# An antibody Fv against a bacterial T5 Orf172 domain protein

The starting design was an antibody Fv set against a lysine-rich loop of a bacterial Bacteriophage T5 Orf172 DNA-binding domain-containing protein.

Starting design: VH: QVQLQESGPGLVKPSGTLSLTCAVSGGSIDDEYLYTWVRQPPGRGLEWIGEIDDEGKTEYNPSLKSRVTISVDQSKSQFSLKLTSVTAADTAVYYCLREAYNSAAWGQGTLVTVSS VL: DIQLTQSPSSLSASVGDRVTITCRASQSINDALNWYQQKPGKAPKFLIFSASSLKSGVPSRFSGGGSGTDFTLTISSLQPEDFATYYCQQLYRDTSTFGQGTKVEIK

Target, possibly one domain of the full protein: MEYGIVYLLTNPVMPGLVKIGMTTQEGIDKRMKELYTTGVPIPFECKFACKVKKSDCLKIEKALHKAFDPQRINQNREFFRINVEQAQAILELFHHEDVTEEVTDEIQNDLTDEDKAASTKAQAKRPPLNFYEMGLQKGDILIWKDDPSISVTVLSERKVCYEGEETSISALSAKLKGYKVKHIQPTPHWFFNDRSLSEIYDETYPFEE

Predicted starting complex, target first:
Amino acid sequence: MEYGIVYLLTNPVMPGLVKIGMTTQEGIDKRMKELYTTGVPIPFECKFACKVKKSDCLKIEKALHKAFDPQRINQNREFFRINVEQAQAILELFHHEDVTEEVTDEIQNDLTDEDKAASTKAQAKRPPLNFYEMGLQKGDILIWKDDPSISVTVLSERKVCYEGEETSISALSAKLKGYKVKHIQPTPHWFFNDRSLSEIYDETYPFEE
Amino acid sequence: QVQLQESGPGLVKPSGTLSLTCAVSGGSIDDEYLYTWVRQPPGRGLEWIGEIDDEGKTEYNPSLKSRVTISVDQSKSQFSLKLTSVTAADTAVYYCLREAYNSAAWGQGTLVTVSS
Amino acid sequence: DIQLTQSPSSLSASVGDRVTITCRASQSINDALNWYQQKPGKAPKFLIFSASSLKSGVPSRFSGGGSGTDFTLTISSLQPEDFATYYCQQLYRDTSTFGQGTKVEIK
Repeated sequence: MEYGIVYLLTNPVMPGLVKIGMTTQEGIDKRMKELYTTGVPIPFECKFACKVKKSDCLKIEKALHKAFDPQRINQNREFFRINVEQAQAILELFHHEDVTEEVTDEIQNDLTDEDKAASTKAQAKRPPLNFYEMGLQKGDILIWKDDPSISVTVLSERKVCYEGEETSISALSAKLKGYKVKHIQPTPHWFFNDRSLSEIYDETYPFEE
Repeated sequence: QVQLQESGPGLVKPSGTLSLTCAVSGGSIDDEYLYTWVRQPPGRGLEWIGEIDDEGKTEYNPSLKSRVTISVDQSKSQFSLKLTSVTAADTAVYYCLREAYNSAAWGQGTLVTVSS
Repeated sequence: DIQLTQSPSSLSASVGDRVTITCRASQSINDALNWYQQKPGKAPKFLIFSASSLKSGVPSRFSGGGSGTDFTLTISSLQPEDFATYYCQQLYRDTSTFGQGTKVEIK
């Protein structure tokens, strides 16, 4: 049985866009190299790829392109403003094998350390927590969800006072939950004025994921 | 994308010292993470060896603690494992990894065989 | 030292089956439990953190549950690529441990 590969790629410098493409099983190495041209400053990232029956590969790609045509940003290009999970869910109905890891390895195969570092640096991160941007101020009290007798006082943009000592809320949260790592996401665990810090964070920094 | 790569001798004589280095590329060694060694004997499960933070603070598996040393070199973006007085029981695939509470990046692993 | 005991140690299942694996800790670890998937010859792949949170990119058919001492990993509809060995790992306090593993095989 011969297979084609249908793939879903993203790029940190093209946020919100998914490239939907296909290639042959034997042509995957060449295809991934072709996609990293001088016009592409950061390597693509493979979010999902699968083997499908070779005879169906073009039909599946065309069907995806047609289904997402309203979200296609340029009719001469295969880029769509969609969530990867939308296309992935459809592909999972037809797949013979998930080969995301293999395609990722092909993309990484000839990259320099500078290419890899640039890709990591360019990846979008949610902003670090900043109390003042979130509408809090020095002196505000935060309450630990699991034990309201535990509280901290905001000292600065990113620091709190706990039992007379300055610390970060992410480090304190790790300690209170018993995690051996130095930091965890703090926002689900603290309240300000009966609102979770998660709610306040999401309102302040609405771009997620 | 951060990547980790183990390096070191694949064959070590009994009573010798197993020495491995993990190179971290695509990122630096920082306080968000723990830098960890895990091993897996052929056909067996995963065994945590120990960890080191960005400041050099270590924690070790109690069963290995007397023989293990983990160290970090921030300037080279590397951390290392030494295991002394090895026996055939130390034959395993050795993995390095970088851990946060919500993520783990693993090296591809390197087989170290203890044999005369 | 905190021991993690997985159950069962192996199971056979068909594509489309619902699979549940349990992990029991010898003492409370809050929700400081990860799940990994490992295929032969490959490093473990990170699936779930904090007992129930899916890592980005992990298919939604995977889910985790529990806290304290009793934890579960569930695959709602098993796919061909899900045949692998699954490990739980605790990250509570000073040391870390892995469960002994659960091998999921084709029936």

All structures and binding effects were computed, not measured, and may be mistaken. Numbering runs sequentially along each chain. Binder residues are marked VH or VL, and unmarked residues belong to the target.

VH Glu51 formed a salt bridge with the target's Lys180, while VH Asp53, VH Asp54 and VH Glu55 paired with Lys182. VH Tyr101 and VL Ala32 rested against Tyr179, and VL CDR3 hydrogen-bonded to the loop's backbone. Framework residues reached more distant sites, including His95 and Gln108. Each candidate was built from the baseline, the best design so far, and compared with it.

## The CDRs around the target loop

Candidate 1 combined VH p.Glu32Trp, p.Asp53Phe and p.Tyr101Glu, and predicted affinity fell sharply. No reliable pose emerged. Phenylalanine could not have kept the salt bridge from VH Asp53 to Lys182, but the three effects could not be separated.

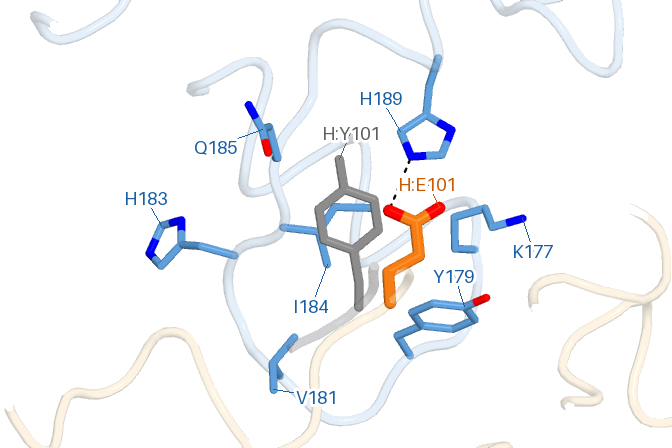
VH p.Tyr101Glu near Tyr179, Ile184 and Gln185, with the old side chain gray, the new one orange and target residues blue. The close-ups each come from a single predicted structure, whose polar contacts are dashed; some don't hold up in repeat predictions, and the text doesn't count them.

Candidate 2, with VH p.Leu34Arg plus VL p.Asn30Lys and p.Asp94Ala, was a far poorer predicted binder. It could not be placed with confidence. VH Leu34 had lain against Lys180 and Val181, and VL Asn30 had hydrogen-bonded to the Lys177 backbone. Adding positive charge beside these lysines plausibly caused repulsion.

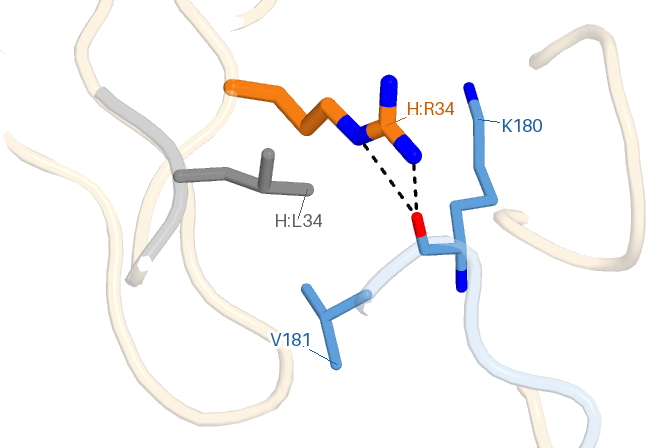
VH p.Leu34Arg beside target Lys180 and Val181.

With VL p.Tyr92Leu, p.Arg93Gln and p.Thr95Gln in candidate 3, predicted affinity dropped steeply. VL Tyr92 had covered Gly178, with which VL Arg93 shared a backbone hydrogen bond. The new pose was too uncertain to explain the loss.

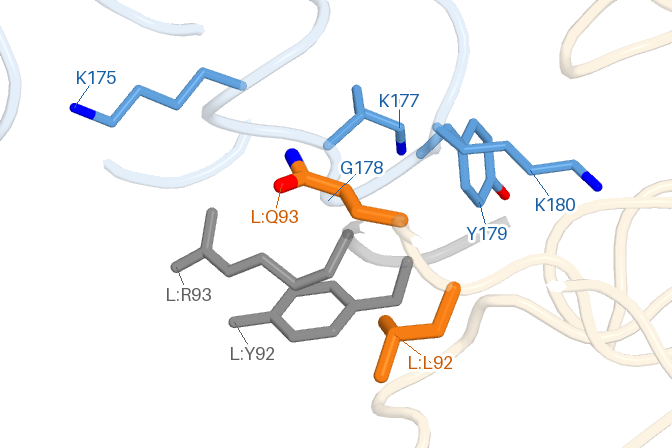
VL p.Arg93Gln and p.Tyr92Leu near target Lys175, Gly178 and Lys180.

Candidate 4 paired VH p.Leu34Tyr with VL p.Asp94Gly and was a much poorer predicted binder. Tyrosine may have been too bulky beside Lys180 and Val181, though there was no trustworthy pose to check. The starting design remained the baseline.

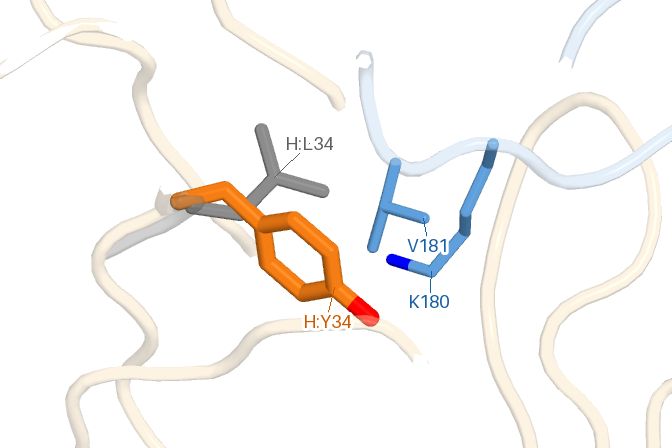
VH p.Leu34Tyr, overlaid on the earlier pose, beside target Lys180 and Val181.

## VH CDR1 and the tip of VL CDR3

Candidate 5 combined VH p.Glu32Trp with VL p.Asp94Gly and p.Thr95Lys, and predicted affinity rose. Where VH Glu32 had only grazed His183, the broad tryptophan ring lay against both His183 and Ile184. VL Gly94 gained a hydrogen bond from its backbone to Lys180, perhaps through glycine's flexibility, while VL Lys95 stayed peripheral.

Nearby, VH Asp31 bonded to His183 and VL Leu91 settled against Tyr179 and Val181, although VH Gln3 lost its packing with Lys116. No single mutation could be credited, and all three entered the baseline.

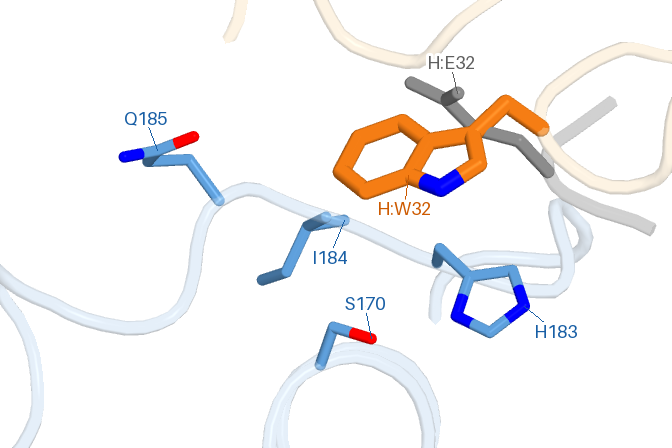
VH p.Glu32Trp near target Ser170, His183, Ile184 and Gln185.

Candidate 6, carrying VH p.Asp54Trp and VL p.Arg93Tyr, was a poorer predicted binder. The tryptophan gave up a salt bridge to Lys182 and found no stable partner. VL Tyr93 kept the backbone bond to Gly178, but lost the packing there and the hydrogen bond to the Lys175 backbone that arginine made in the baseline.

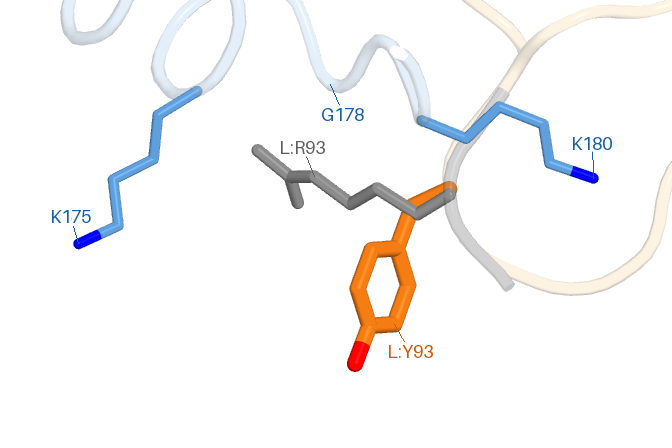
VL p.Arg93Tyr near target Lys175, Gly178 and Lys180.

VL p.Gly94Trp and p.Lys95Trp made candidate 7, whose predicted affinity fell. Neither ring did more than brush Lys180. The glycine's hydrogen bond disappeared, and VL Leu91 lost its packing across Tyr179, Lys180 and Val181, suggesting that bulk at the tip had unseated the CDR.

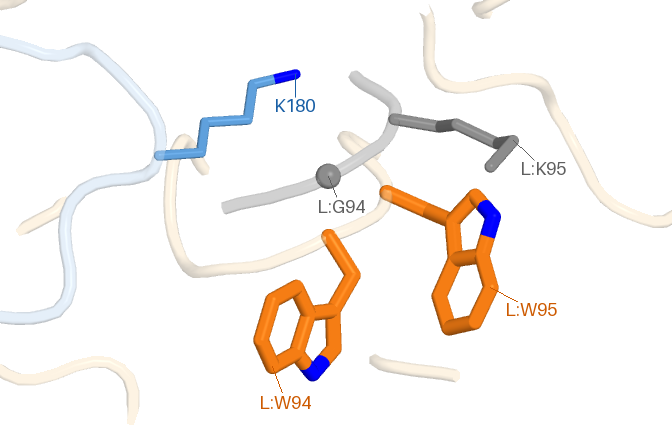
VL p.Gly94Trp and p.Lys95Trp beside target Lys180.

Candidate 8 brought together VH p.Trp32Glu, VH p.Glu55Asp and VL p.Gly94Asn, giving a poorer predicted binder. VH Asp55 still paired with Lys182, and VH Glu32 found a salt bridge to Lys125. That apparently did not offset the losses, which included the tryptophan's packing, the glycine's bond to Lys180 and the hold of VL Arg93 on Lys175.

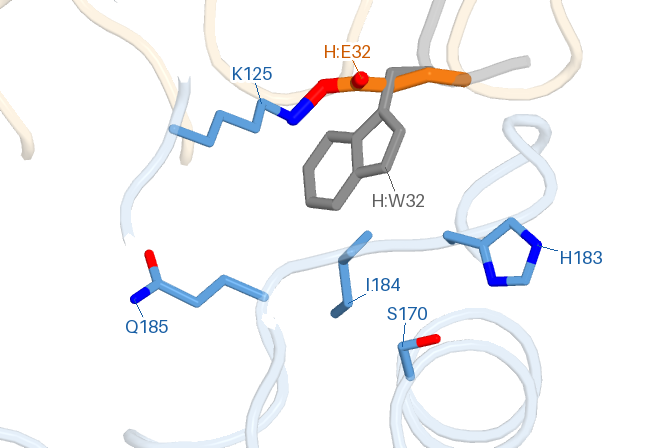
VH p.Trp32Glu near target Lys125, His183 and Ile184.

## Around Tyr179 and Lys180

Candidate 9 carried VH p.Tyr101Leu and VL p.Ser96Asp, and predicted affinity fell a long way. Leucine still touched Tyr179 and Ile184 but lost Gln185, including the hydrogen bond to its backbone. VL Asp96 gained a salt bridge to Lys180, yet VL Asp31 and VL Leu91 each lost a contact with Tyr179. An added charge pair did not guarantee a better interface.

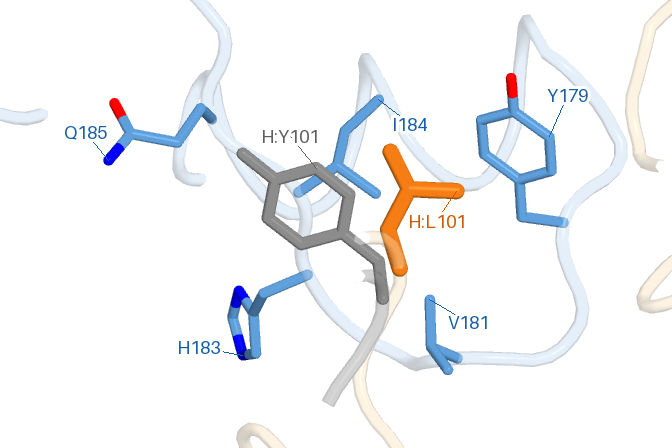
VH p.Tyr101Leu near target Tyr179, Ile184 and Gln185.

Candidate 10, with VH p.Glu51Asp plus VL p.Ala32Leu and p.Leu91Ala, was a poorer predicted binder. The salt bridge to Lys180 survived, and VL Leu32 extended to Lys177 and Gly178. However, VL Ala91 no longer held Lys180 or Val181, and VL Asn30 and VL Asp31 lost their hydrogen bonds. Moving bulk between the two VL loops may have disturbed both.

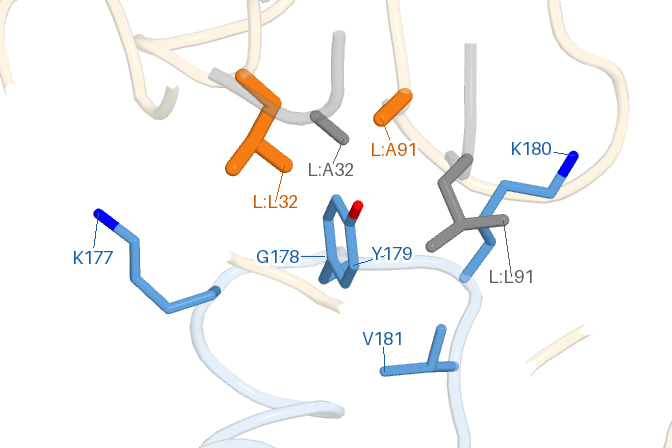
VL p.Leu91Ala and p.Ala32Leu along target Lys177 to Val181.

Candidate 11 carried VH p.Tyr101Glu and VL p.Ser96Ala and was a better predicted binder. Like tyrosine, and unlike leucine, glutamate both lay against Tyr179 and Ile184 and hydrogen-bonded to the Gln185 backbone. VL Ala96, like the serine, hardly met Lys180. These contacts did not explain the gain, though negative charge may have suited the basic loop. Both mutations joined the baseline.

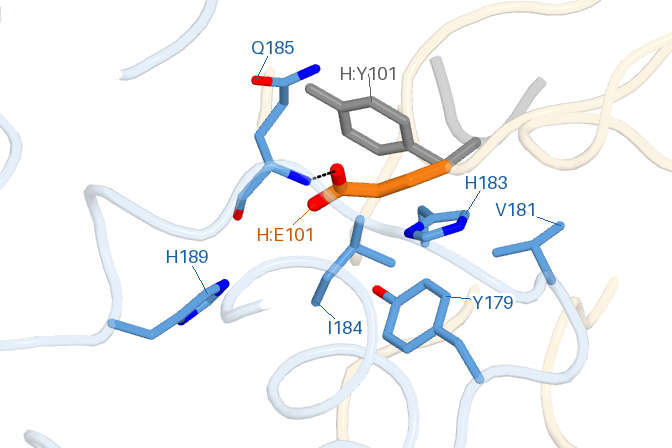
VH p.Tyr101Glu near target Tyr179, Ile184, Gln185 and His189.

After VH p.Trp32Glu and VL p.Leu91Gln in candidate 12, predicted affinity fell. The baseline's tryptophan had spanned Ser170, His183, Ile184 and Gln185, whereas glutamate only skimmed His183. VL Gln91 retained the backbone bond to Lys180 but none of leucine's packing, so both sites lost nonpolar contact.

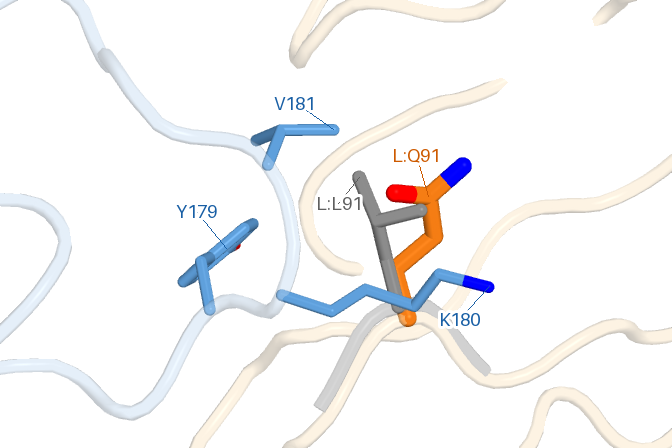
VL p.Leu91Gln beside target Tyr179, Lys180 and Val181.

## The rim and centre of the interface

Candidate 13 joined VH p.Gly26Tyr to VL p.Tyr92Asp and was a far poorer predicted binder. The glycine had sat at the edge of Thr120, and the tyrosine against Gly178. Without a dependable new pose, the cause stayed unresolved.

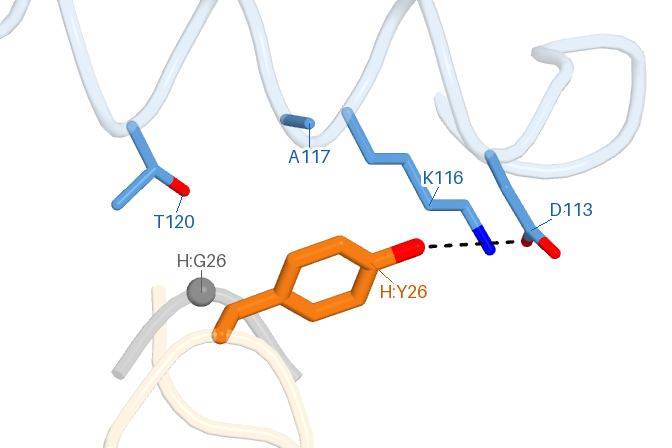
VH p.Gly26Tyr near target Asp113, Lys116, Ala117 and Thr120.

In candidate 14, VH p.Leu34Met and VL p.Tyr92Glu sent predicted affinity sharply down. Methionine kept Lys180 but lost Val181, and VL Glu92 scarcely reached Gly178. Hydrogen bonds to Lys177, Tyr179 and Gln185 also vanished, despite a new salt bridge from VH Glu99 to Lys180. The original side chains probably helped seat the loop.

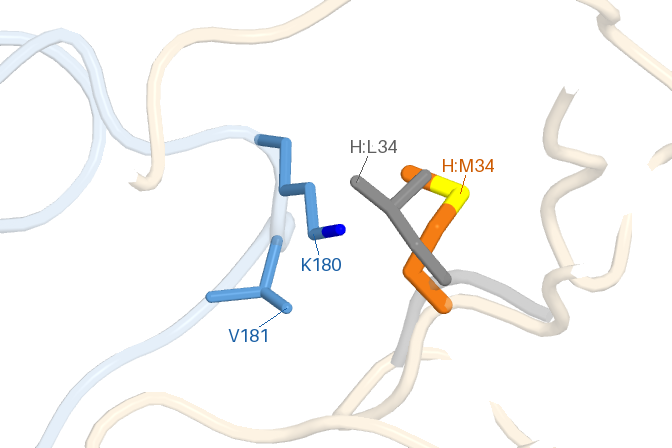
VH p.Leu34Met beside target Lys180 and Val181.

Candidate 15 restored two starting residues through VH p.Trp32Glu and p.Glu101Tyr, yielding a poorer predicted binder. Tyrosine still engaged Tyr179, Ile184 and Gln185, but VH Glu32 only grazed Val181 and His183. Every candidate that removed the tryptophan fared worse, which suggested that its packing mattered, although it was never changed alone.

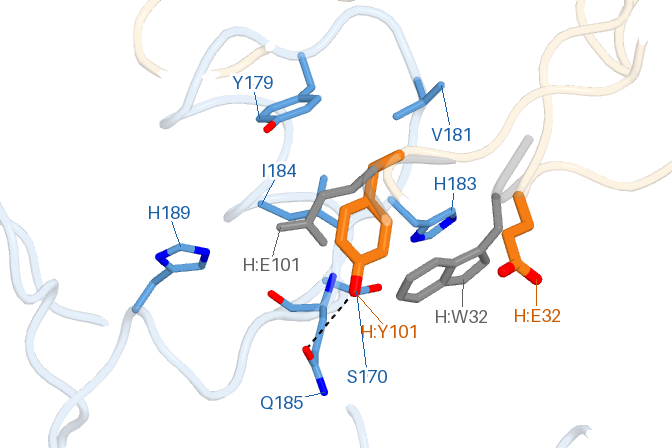
VH p.Glu101Tyr and p.Trp32Glu near target Tyr179, His183, Ile184 and Gln185.

Candidate 16 combined VL p.Asp31Gln, p.Leu91Glu and p.Ala96Gly, and predicted affinity fell steeply. VL Gln31 lost the aspartate's salt bridge to Lys177 and its hydrogen bonds to Tyr179. VL Glu91 held Lys180 but released Tyr179 and Val181, surfaces that presumably preferred a nonpolar partner. VL Gly96 stayed marginal, and some framework contacts were lost.

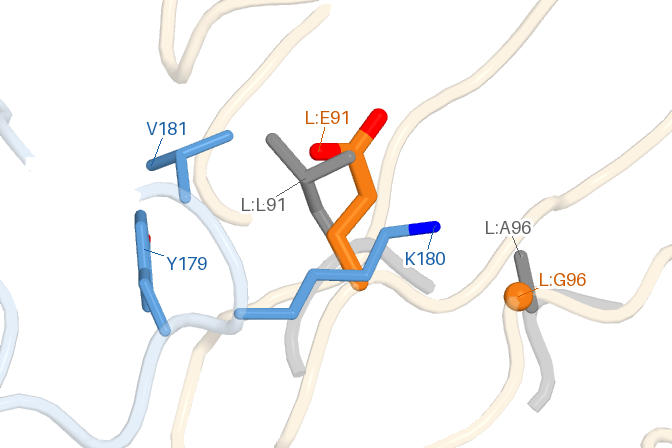
VL p.Leu91Glu and p.Ala96Gly near target Tyr179, Lys180 and Val181.

## The whole interface

Candidate 11 was the best overall, a far better predicted binder than the start, with a confidently modelled interface. It carried VH p.Glu32Trp and p.Tyr101Glu together with VL p.Asp94Gly, p.Thr95Lys and p.Ser96Ala. Both VH mutations had also appeared in candidate 1, which cast suspicion on VH p.Asp53Phe there, although the VL chains differed too.

Final design: VH: QVQLQESGPGLVKPSGTLSLTCAVSGGSIDDWYLYTWVRQPPGRGLEWIGEIDDEGKTEYNPSLKSRVTISVDQSKSQFSLKLTSVTAADTAVYYCLREAENSAAWGQGTLVTVSS VL: DIQLTQSPSSLSASVGDRVTITCRASQSINDALNWYQQKPGKAPKFLIFSASSLKSGVPSRFSGGGSGTDFTLTISSLQPEDFATYYCQQLYRGKATFGQGTKVEIK

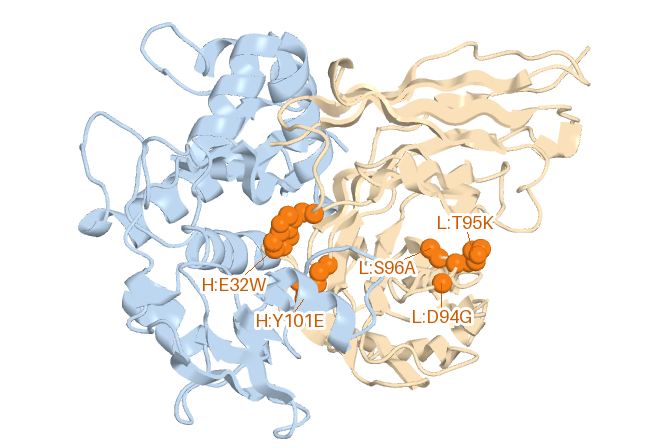
The final complex, with the target pale blue, the binder pale orange and side chains that differ from the start as orange spheres.

The predictions favored a binder that gripped the target from Lys177 to Gln185 with both charge and shape. Acidic side chains at VH 51, VH 53 to 55 and VL 31 met the lysines. Tryptophan at VH 32 covered His183 and Ile184, leucines at VH 34 and VL 91 fitted Lys180 and Val181, and VL Tyr92 and VL Arg93 held Gly178. VH 101 appeared to need both packing and a hydrogen bond to Gln185, while small residues seemed to suit VL 94 and VL 96.

Although mutations were always tested in groups, the predictions argued against replacing the acids around Lys182 with aromatics, crowding the tip of VL CDR3, altering either leucine, or trading established packing and hydrogen bonds for a new salt bridge.